# Fitting an antibody to a ribonuclease P protein

How can an antibody cover exposed hydrophobic side chains while satisfying the polar backbone and charges beside them? This site on the ribonuclease P protein component from unclassified Parcubacteria poses that problem, with largely nonpolar strands bordered by loops carrying lysine, arginine and serine. The structures and binding effects described here may be plausible, but they are predictions, not measurements.

Target: MLSRANRLPRAGFEQNTGLRRTASRYFSMAYILKAPISGGAVVVSKKIAKKAVDRHLLKRRIKAILKPWCVSGRVIIIHARPGAAELPFTEMETELTALLQQSFPSGTMYTI

Starting antibody Fv: VH: QVQLQESGPGLVAPSQSLSITCTVSGFSLTSSSVNWVRQPPGKGLEWLGMIGDSGELYYNSALKSRLSISKDNSKSQVFLKMNSLHTDDTARYYCARISNIAMAYWGQGTTVTVSS VL: DIVLTQSPASLSASVGETVTITCRASGNIHQFVAWYQQKQGKSPQLLVYYAKILEDGVPSRFSGSGSGTQYSLKINSLQPDDFGSYYCQHTLGSFTFGGGTKLEIK

In silico complex, binder last:
Amino acid sequence: MLSRANRLPRAGFEQNTGLRRTASRYFSMAYILKAPISGGAVVVSKKIAKKAVDRHLLKRRIKAILKPWCVSGRVIIIHARPGAAELPFTEMETELTALLQQSFPSGTMYTI
Amino acid sequence: QVQLQESGPGLVAPSQSLSITCTVSGFSLTSSSVNWVRQPPGKGLEWLGMIGDSGELYYNSALKSRLSISKDNSKSQVFLKMNSLHTDDTARYYCARISNIAMAYWGQGTTVTVSS
Amino acid sequence: DIVLTQSPASLSASVGETVTITCRASGNIHQFVAWYQQKQGKSPQLLVYYAKILEDGVPSRFSGSGSGTQYSLKINSLQPDDFGSYYCQHTLGSFTFGGGTKLEIK
């Protein structure tokens, strides 16, 4: 008999979040495979883009790429690295998608 | 435009149950988590629990035995039920939507008074 | 079981001053902290999430900082409209709030 059947979830999330880290040439990623919420955040410092308008544009482009991946309890945090602000969108999408696929092998489709 | 609105009973007797409805618009309950938070008069915020976009439930451990959260995705409603009320449960009750990883959208709250 | 200890519990300051409110976690919360402002009689409003990211529409005189177990909200050039209560929250895991800081303008 398997004693773990029908176990109820505990209130709150464990103090250790299960946070993992990986990186590519132009991005670093912190992520959680299964959290109580789904979501993403993008960090672009002044070191990466001096003008606020350029930081906003870069954040918006990264968020657009992330959106379909932030499902079913995934938390994804992207930090831009030096040079990211100069990337064409297609190269950015290719690099970020590769990083995401390595970390989430089921892709953007998540079944329960 | 994201909106949340709480609707509750106002006055409830001790030992009875509390039921509050959060009606939402401008987003789908299948893509966002909704939280319940309360604030007793003159005191701080207390997280009660949440229902995730996939229906997973999480509760404040101190209150878990008395709480039940549910939702109806098609009606855009989230429900809070609390049993075995006492006067300490007098508070303003809020529902809030998580956007990204924080509660960016809050209802205006509904006051529930537990009194004989 | 993350406990957030927020300090000070109350604070008085003059318009134009810079104030800092702190939030200490009982364990590492990995920058999963948000700051909220609550004006008298109103719902809380998000100011900062993921420790340092300013919510859209929030004035740049607000800033968040910290890592590990120690986090802060800084308000530069305090304005009369900044009067109210401030709360930190662990936004992933325990979802607990700090005890709050009441900011009163002298």
């Amino acid at each position: 008999m398997l004693s773990r059947a029908n176990r109820l979830p505990r209130a709150g999330f464990e103090q250790n979040t299960g946070l993992r880290r990986t990186a590519s040439r132009y991005f670093s990623m912190a992520y959680i495979l299964k959290a109580p919420i789904s979501g993403g955040a993008v960090v672009v410092s002044k070191k990466i883009a001096k003008k606020a308008v350029d930081r906003h544009l870069l954040k918006r482009r990264i968020k657009a790429i992330l959106k379909p991946w932030c499902v079913s309890g995934r938390v994804i945090i992207i930090h831009a690295r030096p040079g990211a602000a100069e990337l064409p969108f297609t190269e950015m999408e290719t690099e970020l998608t590769a990083l995401l696929q390595q970390s989430f092998p089921s892709g953007t489709m998540y079944t329960i | 435009q994201v909106q949340l609105q709480e609707s509750g009973p106002g006055l409830v007797a001790p030992s009875q149950s509390l039921s509050i409805t959060c009606t939402v618009s401008g987003f789908s309950l299948t893509s966002s988590s909704v939280n319940w938070v309360r604030q007793p008069p003159g005191k701080g915020l207390e997280w009660l629990g949440m229902i995730g976009d996939s229906g997973e439930l999480y509760y404040n451990s101190a209150l878990k035995s008395r709480l039940s959260i549910s939702k109806d995705n098609s009606k855009s409603q989230v429900f809070l039920k609390m049993n075995s009320l006492h006067t300490d449960d007098t508070a303003r009750y809020y529902c809030a939507r998580i956007s990204n990883i924080a509660m960016a959208y809050w209802g205006q709250g509904t006051t529930v008074t537990v009194s004989s | 079981d993350i406990v957030l200890t927020q300090s000070p519990a109350s604070l008085s300051a003059s318009v134009g001053e810079t104030v800092t409110i702190t939030c200490r976690a009982s364990g590492n919360i990995h920058q999963f902290v948000a700051w909220y402002q609550q004006k008298q009689g109103k719902s809380p409003q998000l100011l900062v999430y993921y420790a340092k990211i300013l919510e859209d529409g929030v004035p740049s005189r607000f800033s968040g900082s910290g890592s590990g177990t120690q986090y802060s909200l800084k308000i530069n050039s305090l304005q009369p409209d900044d009067f109210g209560s401030y709360y930190c929250q662990h936004t992933l895991g325990s979802f607990t709030f700090g005890g709050g800081t009441k900011l009163e303008i002298k």

Antibody residues are marked HC (heavy chain) or LC (light chain), and unmarked residues belong to the target. Numbering is sequential along each chain. Each trial edits the best design so far, the incumbent, and is compared with it.

## Trial 1: LC Y50E

Problem: Can glutamate replace this CDR-L2 tyrosine?

Solution: The edit is expected to hurt greatly. The tyrosine rests on V43 and I77, whereas the variant cannot be placed reliably. A carboxylate probably suits these nonpolar strand residues poorly. The starting design stays.

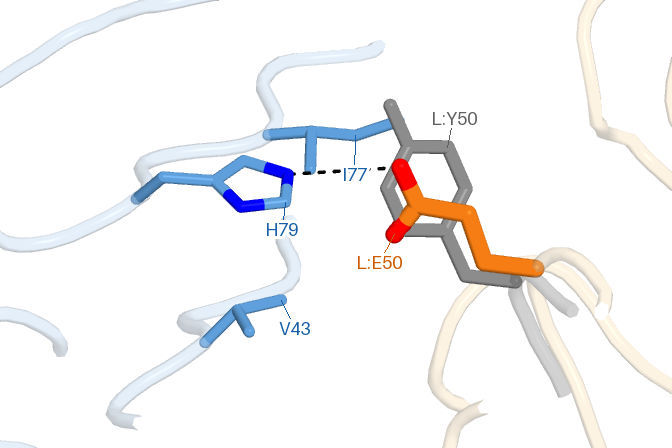
LC Y50E near V43, I77 and H79, with the old side chain gray, the new one orange and target residues blue. Each close-up shows one of several predicted models, with close polar atoms joined by dashes; only those that persist from model to model count as bonds in the text.

## Trial 2: LC G27Y

Problem: What does a ring add at this CDR-L1 glycine?

Solution: Little change is expected. Neither residue touches the target steadily. The pose shifts, and HC D53 trades its hydrogen bond with S38 for one with S72, without evident net benefit. The edit is dropped.

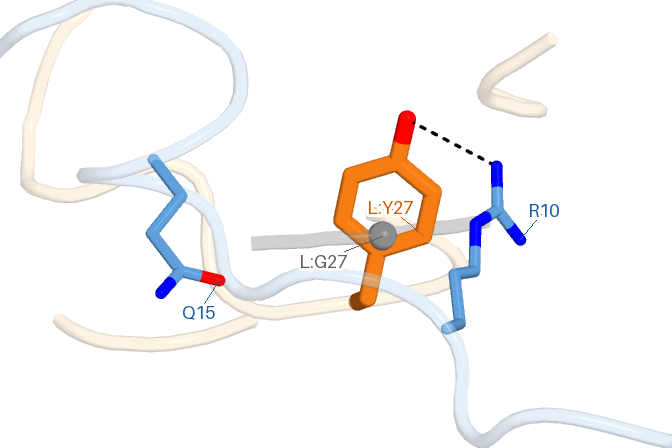
LC G27Y with target R10 and Q15.

## Trial 3: HC G52N

Problem: How does asparagine fare in place of this CDR-H2 glycine?

Solution: It is expected to help. Glycine only grazes P36, while asparagine hydrogen-bonds to that residue's backbone. Proline has no backbone NH, so the side-chain amide presumably donates to its carbonyl. HC G52N joins the incumbent.

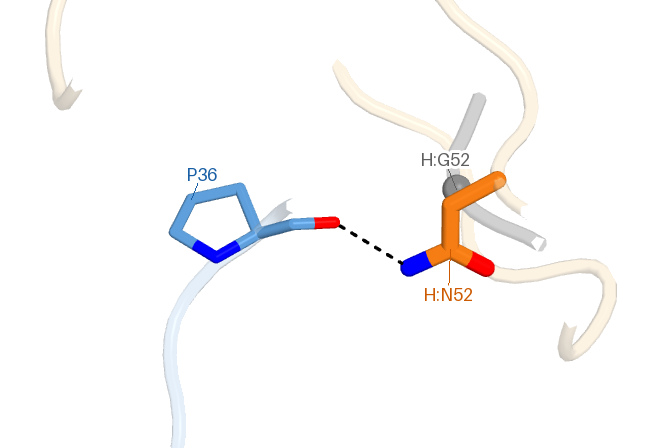
HC G52N with target P36.

## Trial 4: HC Y58W

Problem: What follows from enlarging this CDR-H2 ring?

Solution: Tryptophan is expected to hurt. Both rings lie against P36, so the contacts do not explain the difference. The incumbent keeps tyrosine.

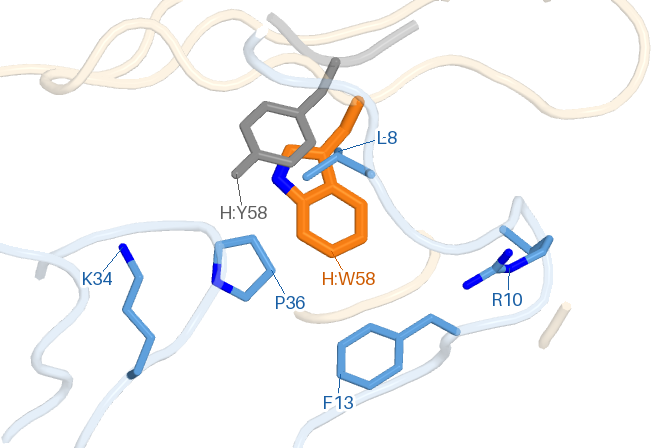
HC Y58W with target L8, K34 and P36.

## Trial 5: HC Y58E and LC Y50V/I53W

Problem: What if two tyrosines give way to glutamate and valine while an isoleucine becomes tryptophan?

Solution: The combination is expected to hurt severely. In the incumbent, HC Y58 meets P36, LC Y50 meets I77 and LC I53 meets V43. The variant has no dependable placement and is discarded. Losing two packed rings may matter, but no single edit can be blamed.

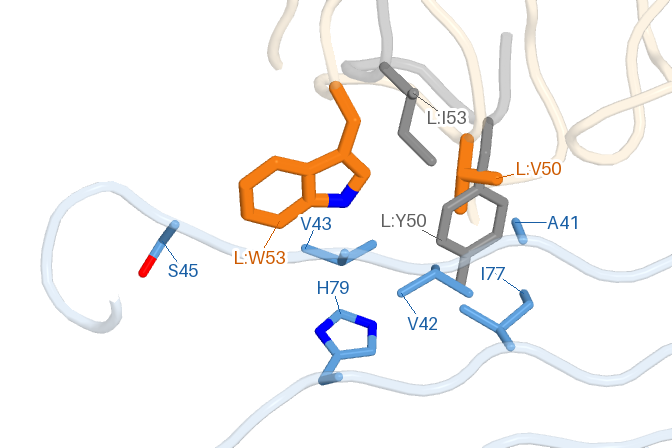
LC Y50V/I53W with target A41, V43, I77 and H79.

## Trial 6: HC L57A and LC F32D/Y50A

Problem: How does the interface respond to two alanines and an aspartate?

Solution: This set is expected to hurt greatly. HC L57 has no stable contact, but LC F32 covers I32 and V75, and LC Y50 covers I77. No reliable pose emerges after the edits, plausibly because that aromatic cover is gone. The incumbent stands.

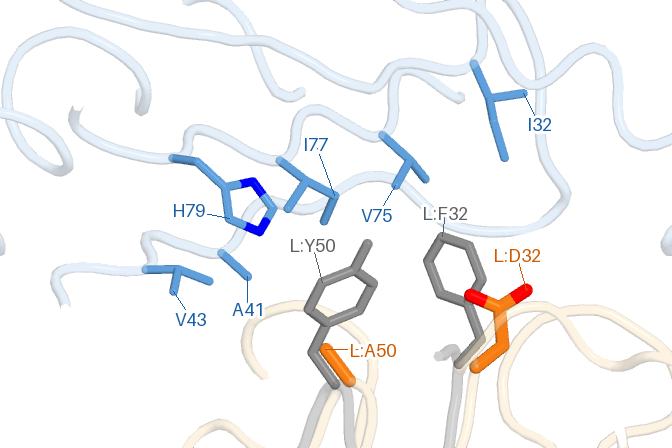
LC F32D/Y50A laid onto the incumbent's pose, with target I32, V75 and I77.

## Trial 7: LC G93W

Problem: What happens when this CDR-L3 glycine becomes tryptophan?

Solution: The edit is expected to help. Glycine makes no lasting contact, while tryptophan reaches T17, probably burying more of the target's loop surface. LC G93W is carried forward.

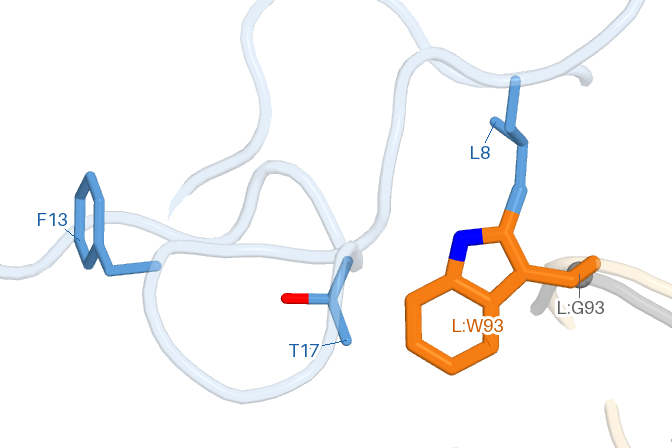
LC G93W with target L8, F13 and T17.

## Trial 8: LC F32W

Problem: How does tryptophan compare with this CDR-L1 phenylalanine?

Solution: It is expected to hurt. Phenylalanine touches V75, tryptophan touches both V75 and I77, and HC D53 gains a hydrogen bond to the S72 backbone. These gains leave the result unexplained: added contact need not improve a design. Phenylalanine stays.

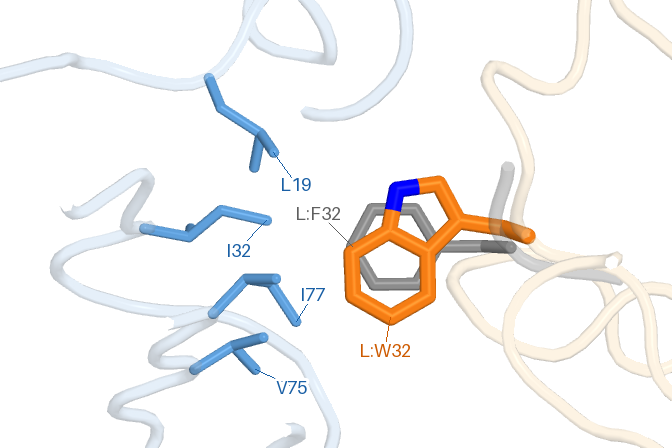
LC F32W with target L19, I32, V75 and I77.

## Trial 9: HC N100H and LC I53L/W93A

Problem: What comes of histidine in CDR-H3, leucine in CDR-L2 and alanine in CDR-L3?

Solution: Together they are expected to hurt. HC position 100 remains marginal, and LC L53 preserves the contact with V43. LC A93 touches E14, whereas tryptophan lay on T17. Losing the large ring is a plausible cause, though it is not isolated. None is kept.

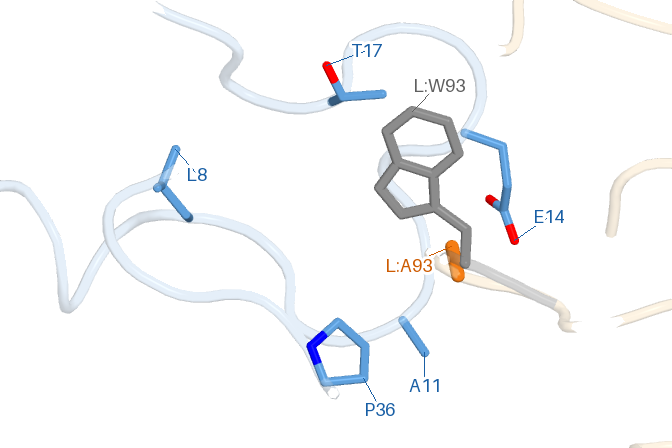
LC W93A with target E14 and T17.

## Trial 10: HC S54R/I101L and LC T91V

Problem: What does an arginine in CDR-H2 do alongside subtler swaps in CDR-H3 and CDR-L3?

Solution: The trio is expected to help. Where serine only brushed the target, HC R54 lies along K34, despite their like charges, and hydrogen-bonds to S72 and the A35 backbone. HC L101 keeps I37 and G39 and adds V75, while LC V91 loses threonine's faint touch on I37.

Elsewhere, HC D53 switches from S38 to S72, and HC E56 loses its salt bridge with K34. The new bonds and packing may outweigh that loss, but credit cannot be divided. All three edits enter the incumbent.

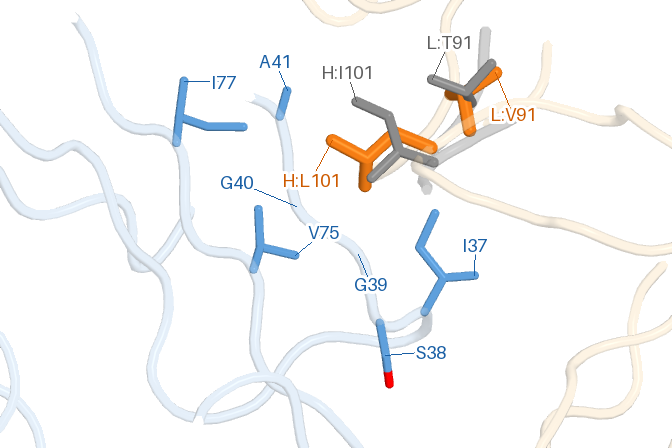
HC I101L and LC T91V with target I37, G39 and V75.

## Trial 11: LC I53R

Problem: Does arginine suit this CDR-L2 position?

Solution: The swap is expected to hurt. Isoleucine covers A41 and V43, while arginine retains only V43 and brings its charge near K59. Repulsion and poorer packing are likely costs, even though HC E56 regains its salt bridge. Isoleucine remains.

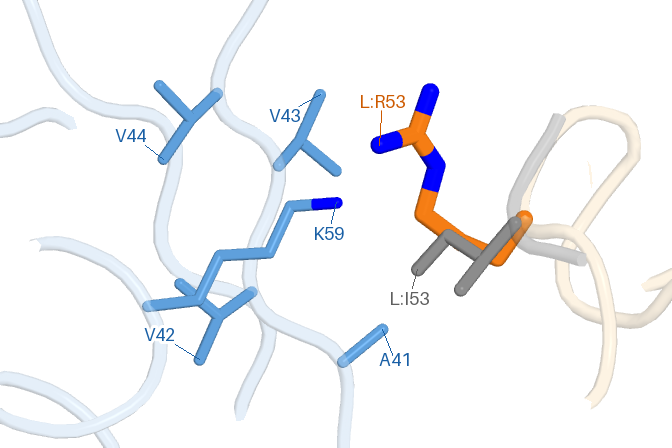
LC I53R with target A41, V43 and K59.

## Trial 12: LC Y49W

Problem: What does a larger ring do at this framework position?

Solution: It is expected to be neutral. Tyrosine skims A41 and K63. Tryptophan settles against A41, but LC I53 loses that same contact, so the effects may cancel. The incumbent is unchanged.

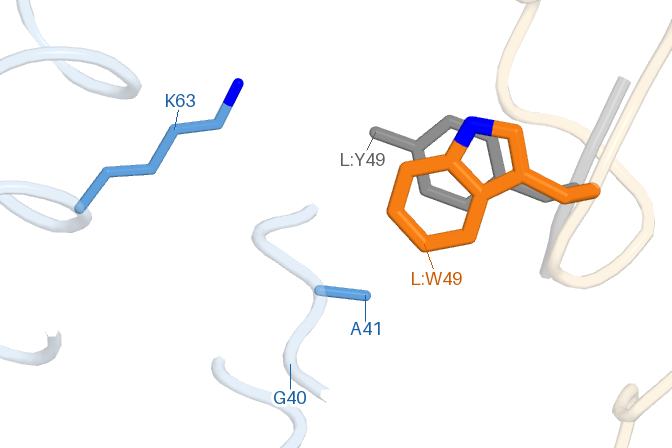
LC Y49W with target G40, A41 and K63.

## Trial 13: LC I29F/F32Y/L92N

Problem: What results from adding a ring and a hydroxyl to CDR-L1 and an amide to CDR-L3?

Solution: These edits are expected to hurt badly. In a shifted pose, LC F29 gains contact with F13, and LC N92 leaves I32 to hydrogen-bond with the I37 backbone. LC Y32 merely grazes I32 and V75, whereas phenylalanine covered L19, V75 and I77. Lost hydrophobic packing may dominate, though the edits are not separated. The set is rejected.

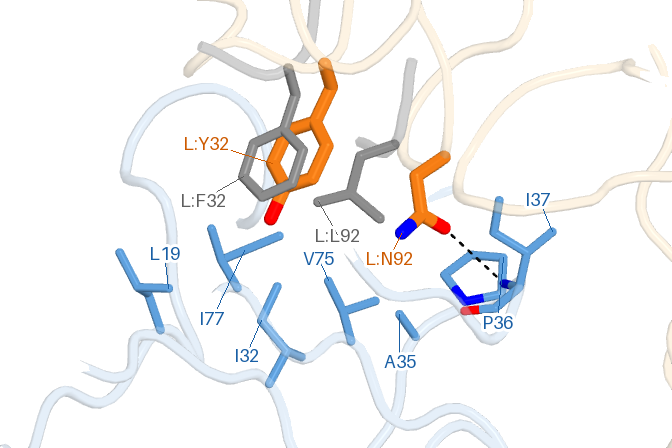
LC F32Y/L92N with target L19, I32, I37 and V75.

## Trial 14: HC S33K/R54Y and LC F95M

Problem: How do lysine in CDR-H1, tyrosine in CDR-H2 and methionine in CDR-L3 fare together?

Solution: They are expected to hurt greatly. HC K33 gains hydrogen bonds to S38 and S72, but HC Y54 rests on S72 without arginine's bonds, and LC M95 hardly reaches I37, which phenylalanine covered. The pose moves, and HC N52 loses its bond to P36. The combined losses probably outweigh the gains. The incumbent holds.

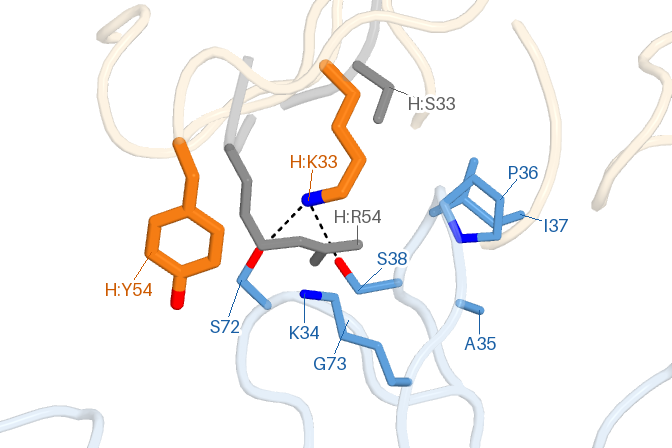
HC S33K/R54Y with target K34, A35, S38 and S72.

## Trial 15: LC W93I

Problem: Can isoleucine stand in for this CDR-L3 tryptophan?

Solution: The exchange is expected to make little difference. In the incumbent, tryptophan contacts P9, T17 and L19 and hydrogen-bonds to the T17 backbone. Isoleucine meets F13 and T17 in a shifted pose that also brings LC H30 and LC F32 onto F13, perhaps compensating. Tryptophan is retained.

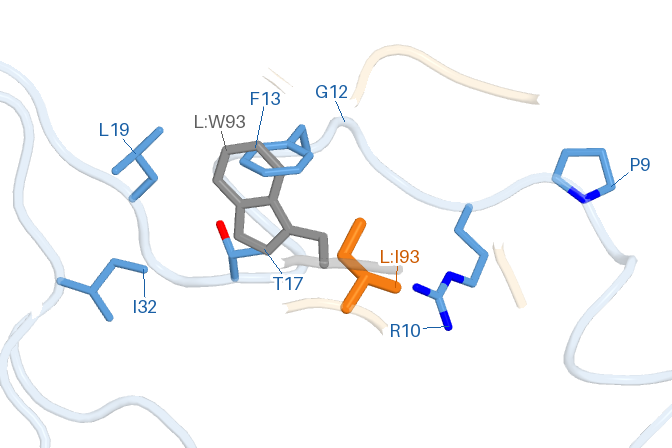
LC W93I with target P9, F13, T17 and L19.

## Trial 16: HC L57T

Problem: What if this CDR-H2 leucine becomes the more polar threonine?

Solution: The edit is expected neither to help nor to hurt appreciably. Leucine scarcely reaches A5 and threonine has no steady partner, suggesting a peripheral position. Leucine stays.

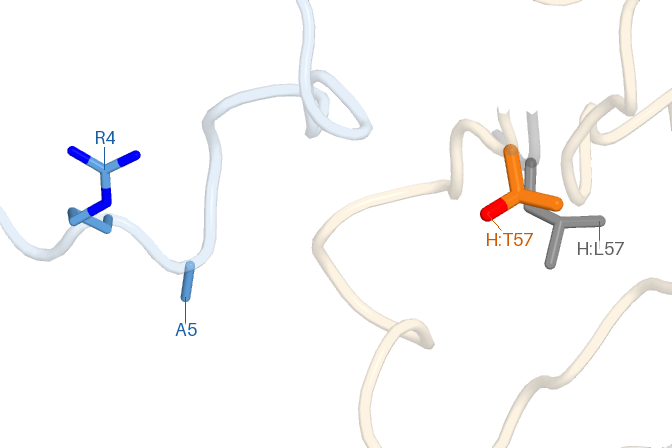
HC L57T with target R4 and A5.

## Trial 17: HC E56G

Problem: What follows from removing this acidic CDR-H2 side chain?

Solution: Essentially no change is expected. Glutamate only brushes K34 in the incumbent, and glycine only brushes N6, so there is probably little to lose. HC R54 gains a hydrogen bond to the P36 backbone without clear benefit. The edit is not adopted.

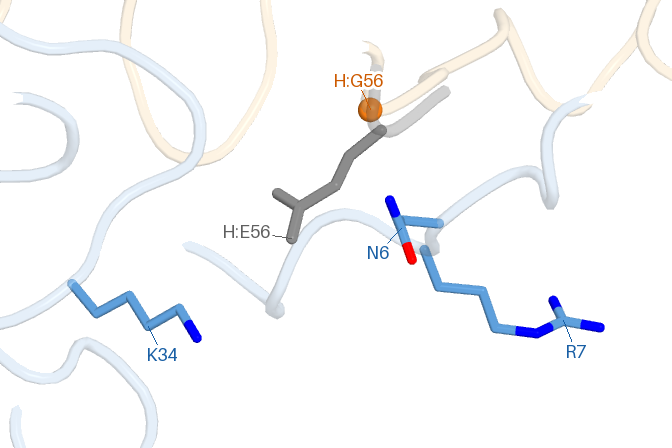
HC E56G with target N6, R7 and K34.

## The resulting design

The best design comes from trial 10 and carries HC G52N/S54R/I101L and LC T91V/G93W. Together these edits are expected to help greatly relative to the start, and the interface is modelled with confidence.

Final sequence: VH: QVQLQESGPGLVAPSQSLSITCTVSGFSLTSSSVNWVRQPPGKGLEWLGMINDRGELYYNSALKSRLSISKDNSKSQVFLKMNSLHTDDTARYYCARISNLAMAYWGQGTTVTVSS VL: DIVLTQSPASLSASVGETVTITCRASGNIHQFVAWYQQKQGKSPQLLVYYAKILEDGVPSRFSGSGSGTQYSLKINSLQPDDFGSYYCQHVLWSFTFGGGTKLEIK

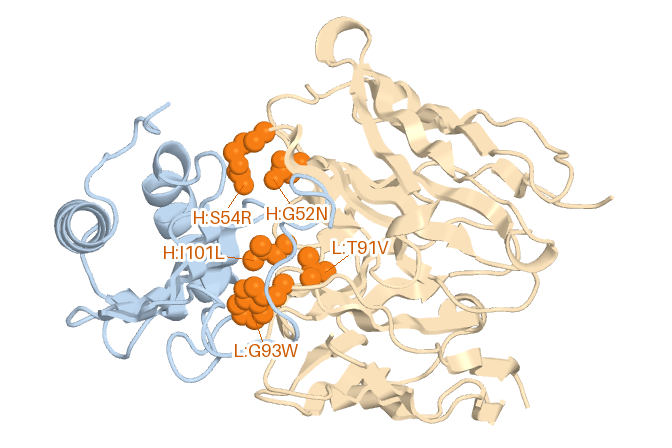
The final complex, with the target pale blue, the antibody pale orange and side chains that differ from the start as orange spheres.

## What this target wants

The predictions favor hydrophobic cover over the target's strands: tyrosine at LC 50 on A41, V43, I77 and H79, phenylalanine at LC 32 on V75 and I77, and aliphatic residues at LC 53 and LC 92. At LC 93, a substantial hydrophobic side chain reaches T17, with tryptophan and isoleucine faring similarly.

Around P36 and I37, they favor packing combined with hydrogen bonds. HC M50, HC Y58, HC I98, HC L101 and LC F95 supply the packing. HC N52 bonds to the P36 backbone, HC D53 to S72, and HC R54 to S72 and the A35 backbone, although only the asparagine's benefit is isolated.

The predictions argue against glutamate at LC 50, arginine at LC 53, tryptophan at LC 32 or HC 58, and combinations that trade established hydrophobic packing for polar contacts.